The starting design was a 119-residue nanobody (VHH) modelled against a largely helical face of a DUF1877 family protein from Paenibacillaceae.

Target sequence: MSSEMINSSYYVGFEGEPELTLIYENLNDRYELRLWNGYFETLLDCMFEQVTDQSGILYEYSIYEGWYEESPWEIKNIKEAIQLFKSFDATKLTEDRVKVSKNIIATLPALASDIVTFLEQAITNGNRVFIVYE

Starting nanobody sequence: DVQLVESGGGLVQAGGSLRLSCAASGFTFSDYKMYWGRQAPGKGREWVSGIWAGSGNAAYAKSVKGRFTISRDNAKNTLYLQMNNLKPEDTALYYCARKEEFFGGSYYWGQGTQVTVSS

The two are predicted to dock like this:
């Protein structure tokens, strides 16, 4: 039996908008975290404001490469990605530089936490993780 | 209407320097992250550098890191690219851009300014 374990909580209400999905598979199961791309980009913009050095996901986002150039795109260093999303600090939001509602900003801590949990589950199982952009 | 007007391009010998400017109007410049891109003859476009609105943190393509510096002057609504130690492979049309977020990579850009680096 093939099964899909899909969390689409962060895409509900954004049907027809660009989607970003984190994916890993083991034997017979597929795990997905589906996001409205606006949530992902807002989160990355906020973290980019908080750090001076970029690598991995943050670098690829900052220069518009990675999953924007080739999808699916593999997260080569999952531990680095976990540390990135753990570093998100809601108290350090600086400005409203994107045209998003306060409700979207308020959702970012939970999103960051869920991304960390997703990536930690993948690494515990020894799986590769991919970003799919549509 | 959003307008981006690049200037400062020209012909320069390898190892030389140029400073590009981009005058922005029609939007609140200080609210937006801004980019420089370039397109060499017969090649696709590539992003060169970006600068974030709040912190002023900057990102650079590997091919230019250490040689190019992006900056902005929000009081003058102007974006800059300082290009040092220029190489023939930097020859391209350089354009500044404002990316529209959340909408599939749409952006506004200017007509560009030509940079030609002779060997």
């Amino acid at each position: 039996m093939s099964s899909e374990m899909i969390n689409s909580s962060y895409y509900v209400g954004f049907e027809g908008e660009p989607e970003l999905t984190l994916i890993y598979e083991n034997l017979n199961d597929r795990y997905e975290l589906r996001l409205w791309n606006g949530y992902f980009e807002t989160l990355l913009d906020c973290m980019f404001e908080q750090v001076t050095d970029q690598s991995g996901i943050l670098y690829e986002y900052s220069i518009y490469e990675g999953w924007y150039e080739e999808s699916p795109w593999e997260i080569k260093n999952i531990k680095e990605a976990i540390q990135l999303f753990k570093s998100f600090d809601a108290t350090k939001l600086t400005e409203d530089r994107v045209k998003v509602s306060k409700n979207i900003i308020a959702t970012l801590p939970a999103l960051a936490s869920d991304i960390v949990t997703f990536l930690e589950q993948a690494i515990t199982n020894g799986n590769r993780v991919f970003i799919v952009y549509e | 209407d959003v307008q981006l007007v690049e200037s400062g391009g020209g012909l320069v010998q390898a190892g030389g320097s140029l400073r590009l400017s981009c005058a922005a109007s029609g939007f609140t410049f200080s609210d937006y992250k801004m980019y420089w891109g370039r397109q060499a003859p017969g090649k696709g476009r590539e992003w060169v550098s970006g600068i974030w609105a709040g912190s002023g943190n900057a990102a650079y393509a590997k091919s230019v890191k250490g040689r190019f510096t992006i900056s902005r002057d929000n009081a003058k609504n102007t974006l800059y690219l300082q290009m040092n130690n220029l190489k023939p492979e930097d020859t391209a049309l350089y354009y500044c851009a404002r990316k529209e977020e959340f909408f599939g990579g749409s952006y506004y850009w200017g007509q560009g300014t030509q940079v030609t680096v002779s060997s």

Structures and binding outcomes alike were computed rather than measured. Residues are numbered sequentially along each chain, without an antibody scheme.

The binder's CDR2 lay against target Asp45, Phe48 and Glu49, and Lys33 in CDR1 formed a salt bridge with that aspartate. Framework Trp47 rested on target Ile63 and Tyr64, while CDR3 covered target Trp36, Gly38 and Val100. Each variant was made from the running best, initially this design, and compared with it.

The first variant was N57F/E101N. Binder Asn57 in CDR2 had rested on target Phe48 and hydrogen-bonded to its backbone and that of Val51, while Glu101 in CDR3 lay near the like-charged target Asp45. Once these replacements were introduced, the nanobody became a far weaker binder in the prediction. It could not be placed reliably. The loss of the Asn57 amide may have outweighed any relief of repulsion, but the effects were not separated.

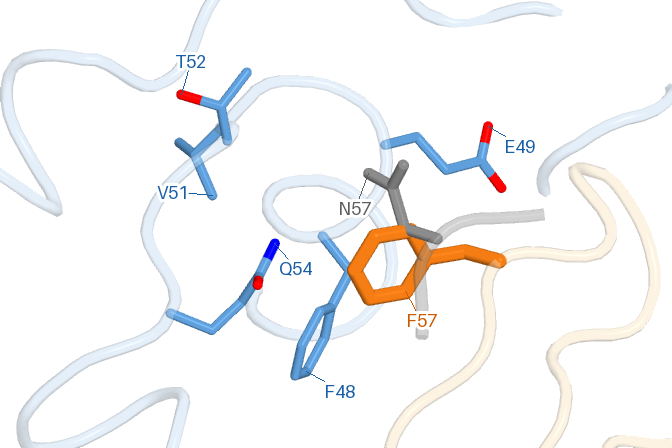
N57F near target Phe48 and Val51, with the old side chain gray, the new one orange and target residues blue. Throughout, dashed lines are the polar contacts of just the one model drawn; the description keeps to bonds found in a majority of the models.

Y35F removed the hydroxyl from binder Tyr35, a CDR1 residue that had only grazed target Ser62. The predicted outcome was a less stable complex. No dependable binding mode emerged, suggesting that the hydroxyl mattered more than its light contact implied.

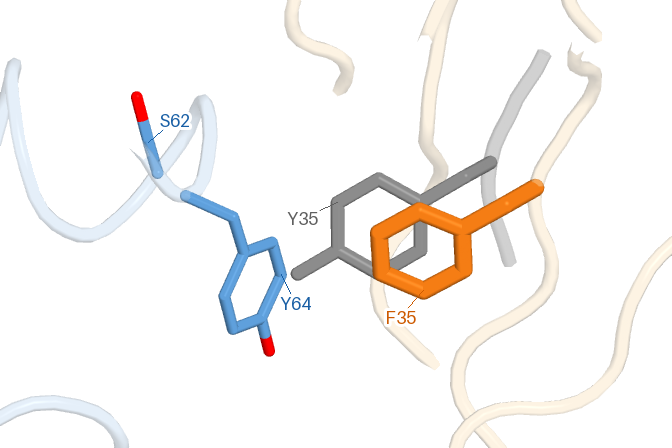
Y35F beside target Ser62 and Tyr64.

K33F/N57P replaced binder Lys33, which paired with target Asp45 and hydrogen-bonded to Tyr61, and binder Asn57, which held the target backbone. In terms of predicted binding, this was a large step backward. The pose was uncertain. Phenylalanine cannot form a salt bridge and proline cannot donate a hydrogen bond, so either could have been responsible.

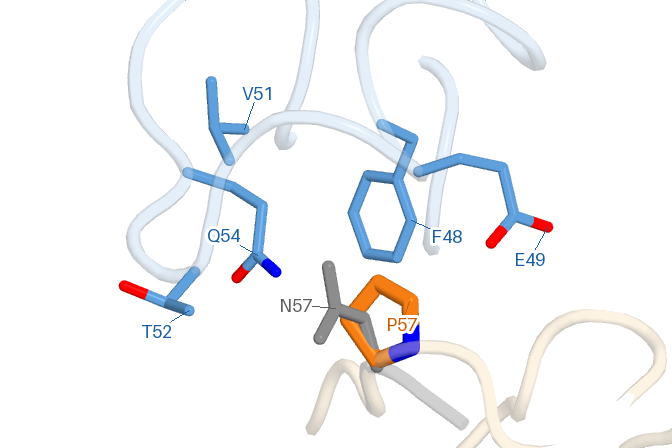
N57P laid onto the earlier design's pose, near target Phe48 and Val51.

K99F altered binder Lys99 in CDR3, which had lain against target Tyr64. Benchmarked against the running best, the variant ranked far lower for predicted binding. Its contacts could not be assigned, but a rigid, neutral ring may have been a poor substitute for a flexible cation near the target's acidic Glu41 and Asp45.

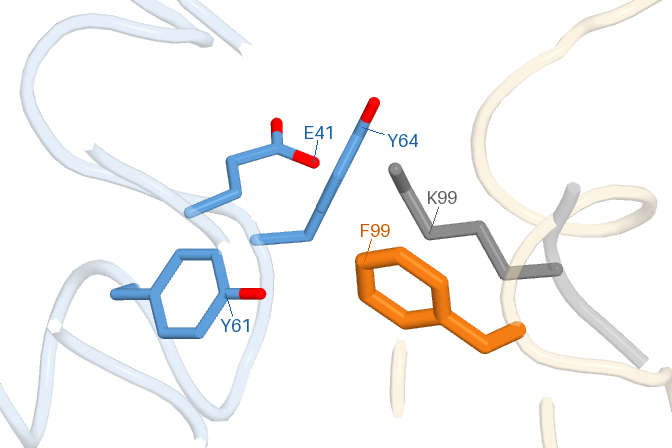
K99F laid onto the earlier design's pose, with target Glu41, Tyr61 and Tyr64.

F102G/G104K changed two CDR3 residues: Phe102, which covered target Trp36, Gly38 and Val100, and Gly104, which brushed target Pro18 and Tyr133. In the modelled complex the change was affinity-enhancing, and the variant became the running best. The backbone of binder Gly102 hydrogen-bonded to target Asn37 and Glu41, while binder Lys104 lightly touched target Glu17 and Pro18. A more flexible, more positive loop may have suited this acidic surface, although neither replacement could be credited alone.

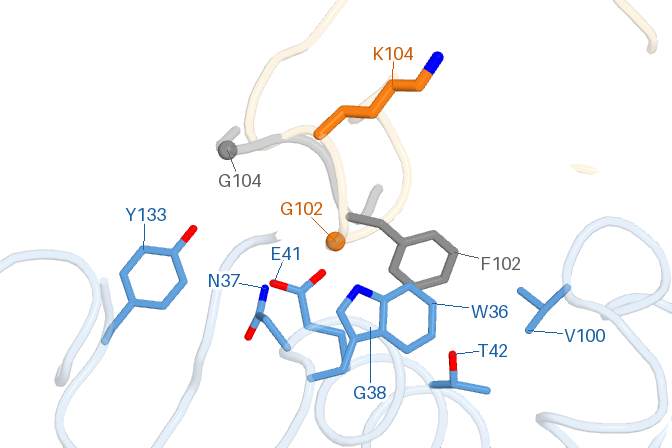
F102G/G104K with target Trp36, Asn37, Gly38, Glu41 and Val100.

G102N put a side chain on the new glycine, whose backbone bonded to target Asn37 and Glu41. The sequence containing it was predicted to bind about as tightly as before, and glycine was kept. Asn102 had no persistent contact, and binder Lys33 and Lys99 lost touch with target Tyr64. However, binder Phe103 settled on target Gly38 and Val100, and binder Tyr107 hydrogen-bonded to target Tyr64. These gains apparently offset the losses.

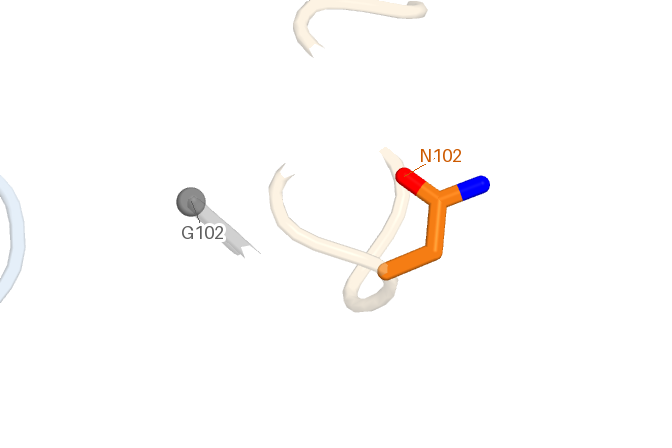
G102N with the old binder laid onto the new pose and no target residue near enough to draw.

A53P replaced Ala53 in CDR2, which had made only glancing contact with target Glu49. With proline introduced, the nanobody became a tighter binder in the model, and this variant took over as the running best. Pro53 touched the glutamate just as lightly, so the contacts did not explain the gain. Proline restricts the backbone and may have steadied the loop in its bound shape.

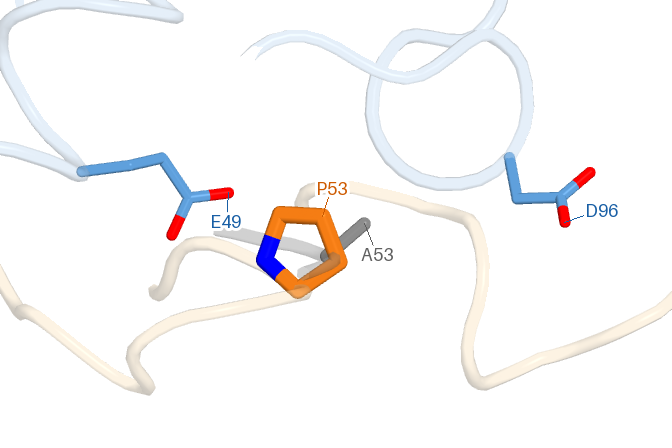
A53P with target Glu49 and Asp96.

K99D reversed the charge of binder Lys99, which by now formed a salt bridge with target Glu41. The computed outcome was a strongly destabilized complex. Asp99 hydrogen-bonded to target Tyr64 but lay close to target Asp45, and among other shifts, binder Tyr35 lost a hydrogen bond to the backbone of target Ser62. Exchanging attraction for repulsion was the likely cause.

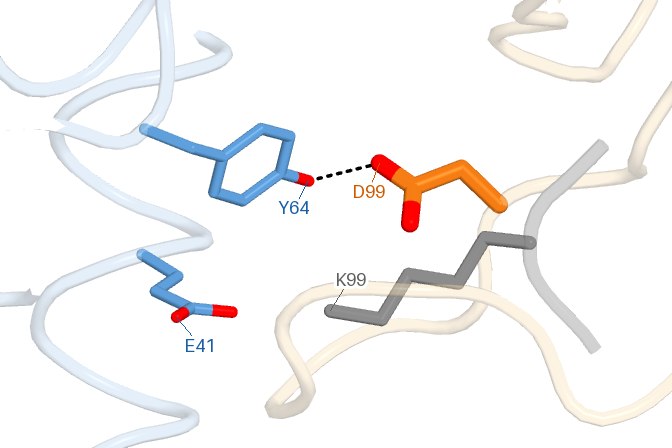
K99D with target Glu41 and Tyr64.

N57R/F103Y replaced binder Asn57, bonded to the backbone of target Phe48, and binder Phe103, seated on target Trp36, Gly38, Val100 and Ile104. For predicted binding, the pair was a major setback. No trustworthy pose was obtained. Arginine may have been too long for the close backbone contact, although this variant alone could not apportion the loss.

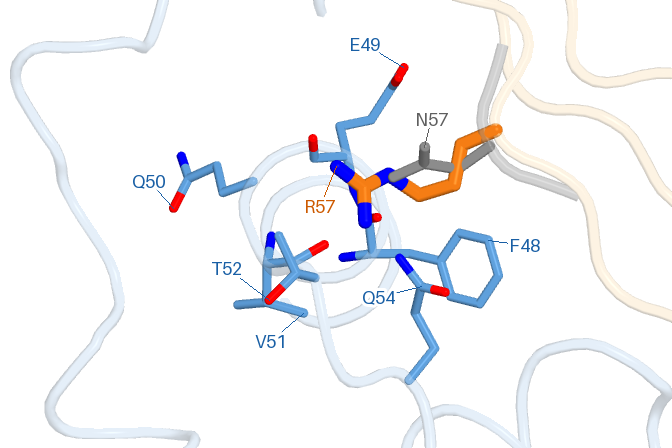
N57R laid onto the earlier design's pose, near target Phe48, Glu49 and Val51.

Y35R exchanged binder Tyr35, which in the running best hydrogen-bonded to the backbone of target Ser62 and leaned on Tyr64. The variant ranked far below the running best for computed binding, and its placement was unreliable. Together with Y35F, this suggested that the site called for both an aromatic ring and the hydroxyl it positions.

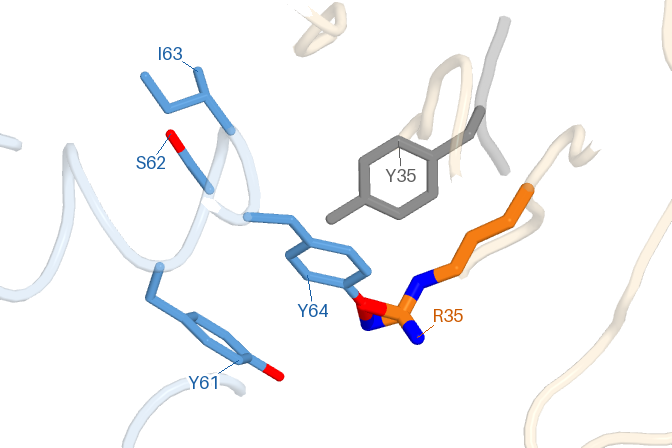
Y35R beside target Tyr61, Ser62, Ile63 and Tyr64.

S55R/K99Y changed Ser55 in CDR2, which hydrogen-bonded to target Glu49 through both backbone and side chain, and binder Lys99, the partner of target Glu41. The change was predicted to be sharply affinity-reducing. The complex had no well-defined arrangement, plausibly because contacts with both glutamates were disturbed, though the share of each replacement was unknown.

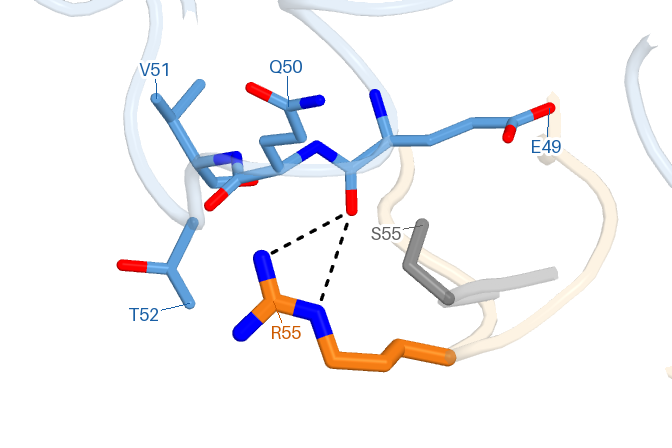
S55R near target Glu49, Gln50, Val51 and Thr52.

Y32E/Y107S replaced two binder tyrosines: Tyr32 in CDR1, which lay against the target's own Lys99, and Tyr107 in CDR3, which rested on and hydrogen-bonded to target Tyr64. This sequence was predicted to bind far more loosely. No reliable pose showed whether Glu32 could pair with the target lysine. Lost aromatic surface at either position may have accounted for the result.

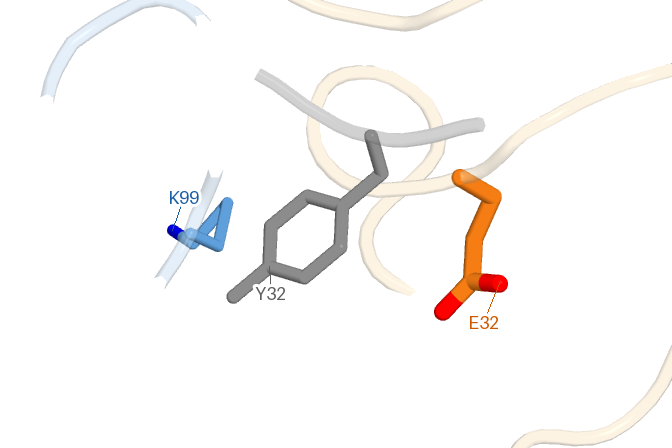
Y32E beside target Lys99.

S55R was then made alone, again replacing the serine that held target Glu49. Once it was introduced, the nanobody was expected to be a much weaker binder. Its position on the target was unresolved. Although arginine complements glutamate in charge, this turn probably required a small side chain bonding at short range. S55R thus sufficed for a large loss, leaving the effect of K99Y in the earlier pair undetermined.

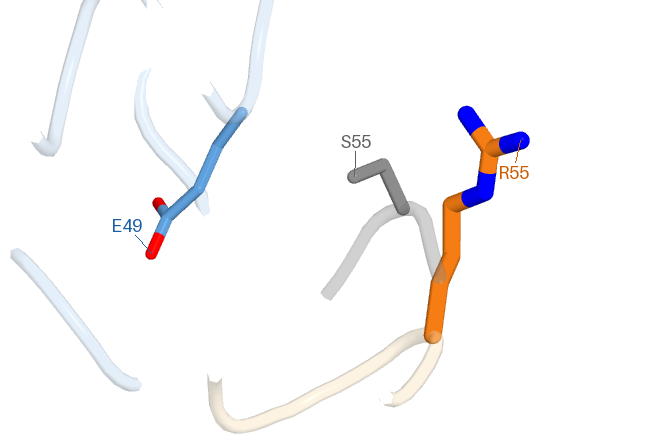
S55R beside target Glu49.

F103Y, also made alone, added a hydroxyl to the CDR3 ring that covered target Trp36, Gly38, Val100 and Ile104. The predicted outcome was a more stable complex, and the variant became the running best. Tyr103 kept those contacts except the one with Ile104 and gained no hydrogen bond, so the contacts offered no clear explanation. A hydroxyl may simply have suited a partly exposed site. The result pointed to N57R as the source of the loss in N57R/F103Y.

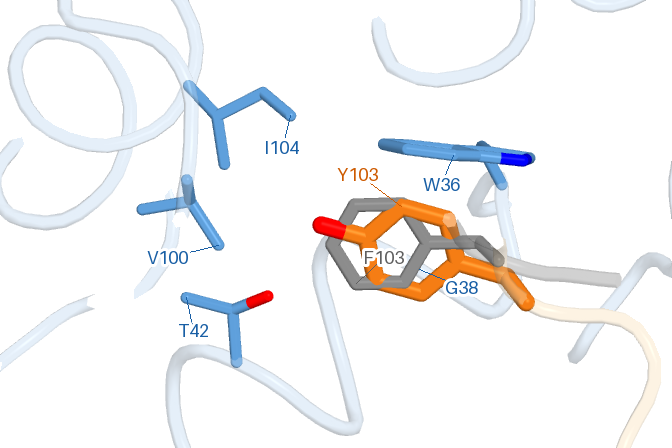
F103Y with target Trp36, Gly38, Val100 and Ile104.

W52R replaced Trp52 in CDR2, which hydrogen-bonded to target Asp45 and nestled against Phe48, Glu49 and Ser62. In terms of modelled binding, it was a long step backward. The binder could not be located with confidence. Arginine can donate hydrogen bonds, but it presumably could not reproduce the broad, rigid surface of the indole.

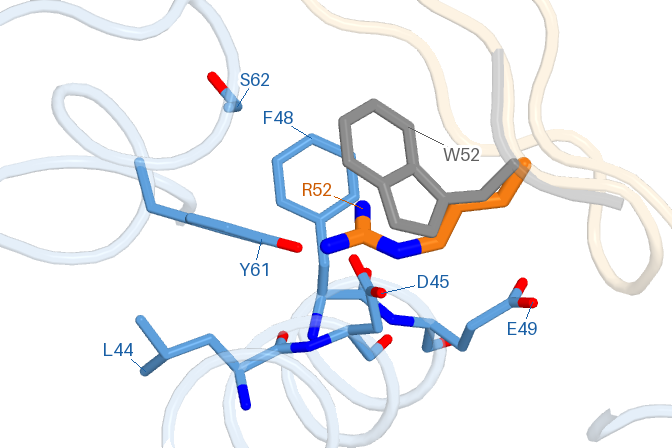
W52R laid onto the earlier design's pose, among target Asp45, Phe48, Glu49 and Ser62.

K99E placed glutamate where binder Lys99 had paired with target Glu41. Set against the running best, the variant ranked much lower for predicted binding. Glu99 found no lasting partner, and binder Tyr35 lost its hold on target Ser62 and Tyr64. New contacts elsewhere, including a hydrogen bond from binder Tyr103 to target Glu17, did not compensate. As with phenylalanine and aspartate, the missing positive charge was the simplest explanation.

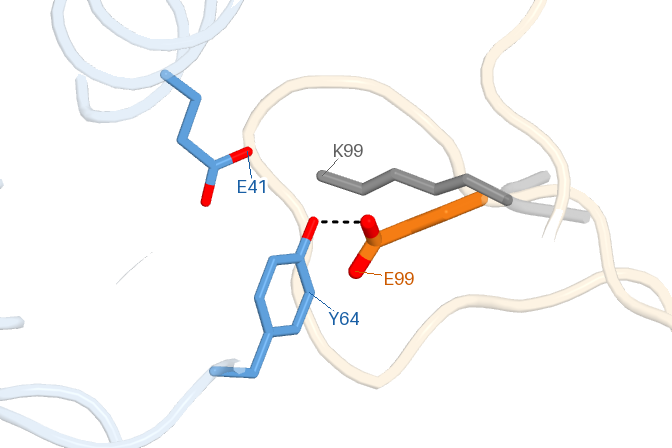
K99E with target Glu41 and Tyr64.

Y107M replaced binder Tyr107, which engaged target Tyr64 through both packing and a hydrogen bond. In the computed complex, this was a strongly affinity-reducing change. Met107 made no consistent contact, and the salt bridge between binder Asp31 and target Lys99 disappeared. A flexible hydrophobic chain apparently could not stand in for the phenol.

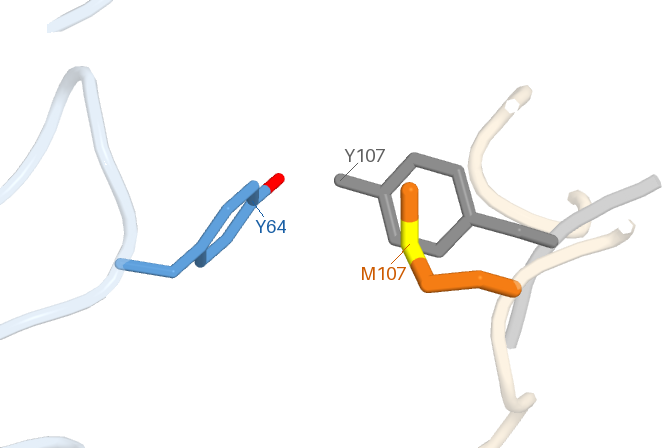
Y107M beside target Tyr64.

The best design overall carried A53P/F102G/F103Y/G104K. It ranked far above the starting design for predicted binding, and its interface was modelled with confidence.

Final nanobody sequence: DVQLVESGGGLVQAGGSLRLSCAASGFTFSDYKMYWGRQAPGKGREWVSGIWPGSGNAAYAKSVKGRFTISRDNAKNTLYLQMNNLKPEDTALYYCARKEEGYKGSYYWGQGTQVTVSS

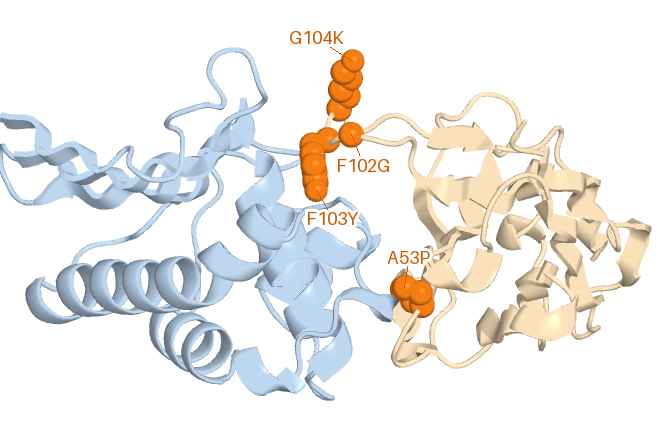
The whole final complex, with the target pale blue, the binder pale orange and side chains that differ from the start as orange spheres.

Taken together, the predictions favored a binder that met the target's acidic helical face with precisely placed partners: binder Lys99 for target Glu41, binder Lys33 and Trp52 for target Asp45, and the small binder Gly54 and Ser55 for target Glu49. Beside these, the short amide of binder Asn57 suited the target backbone at Phe48 and Val51, although Asn57 and Lys33 were replaced only in pairs of changes. Aromatic side chains were favored around this polar core. Binder Tyr35 and Tyr107 supplied both rings and hydrogen bonds around target Ser62 and Tyr64, alongside the unvaried framework Trp47, while binder Tyr103 covered target Trp36, Gly38 and Val100.

In the binder's loops, the predictions also favored Pro53 and the combination of Gly102 with Lys104, with asparagine tolerated at 102. They disfavored an acidic or aromatic residue at binder position 99, the loss of tyrosine at 35 or 107, and arginine at 35, 52, 55 and probably 57. Even against this acidic surface, added positive charge did not appear to make up for the loss of a closely fitting ring or a short hydrogen-bonding side chain.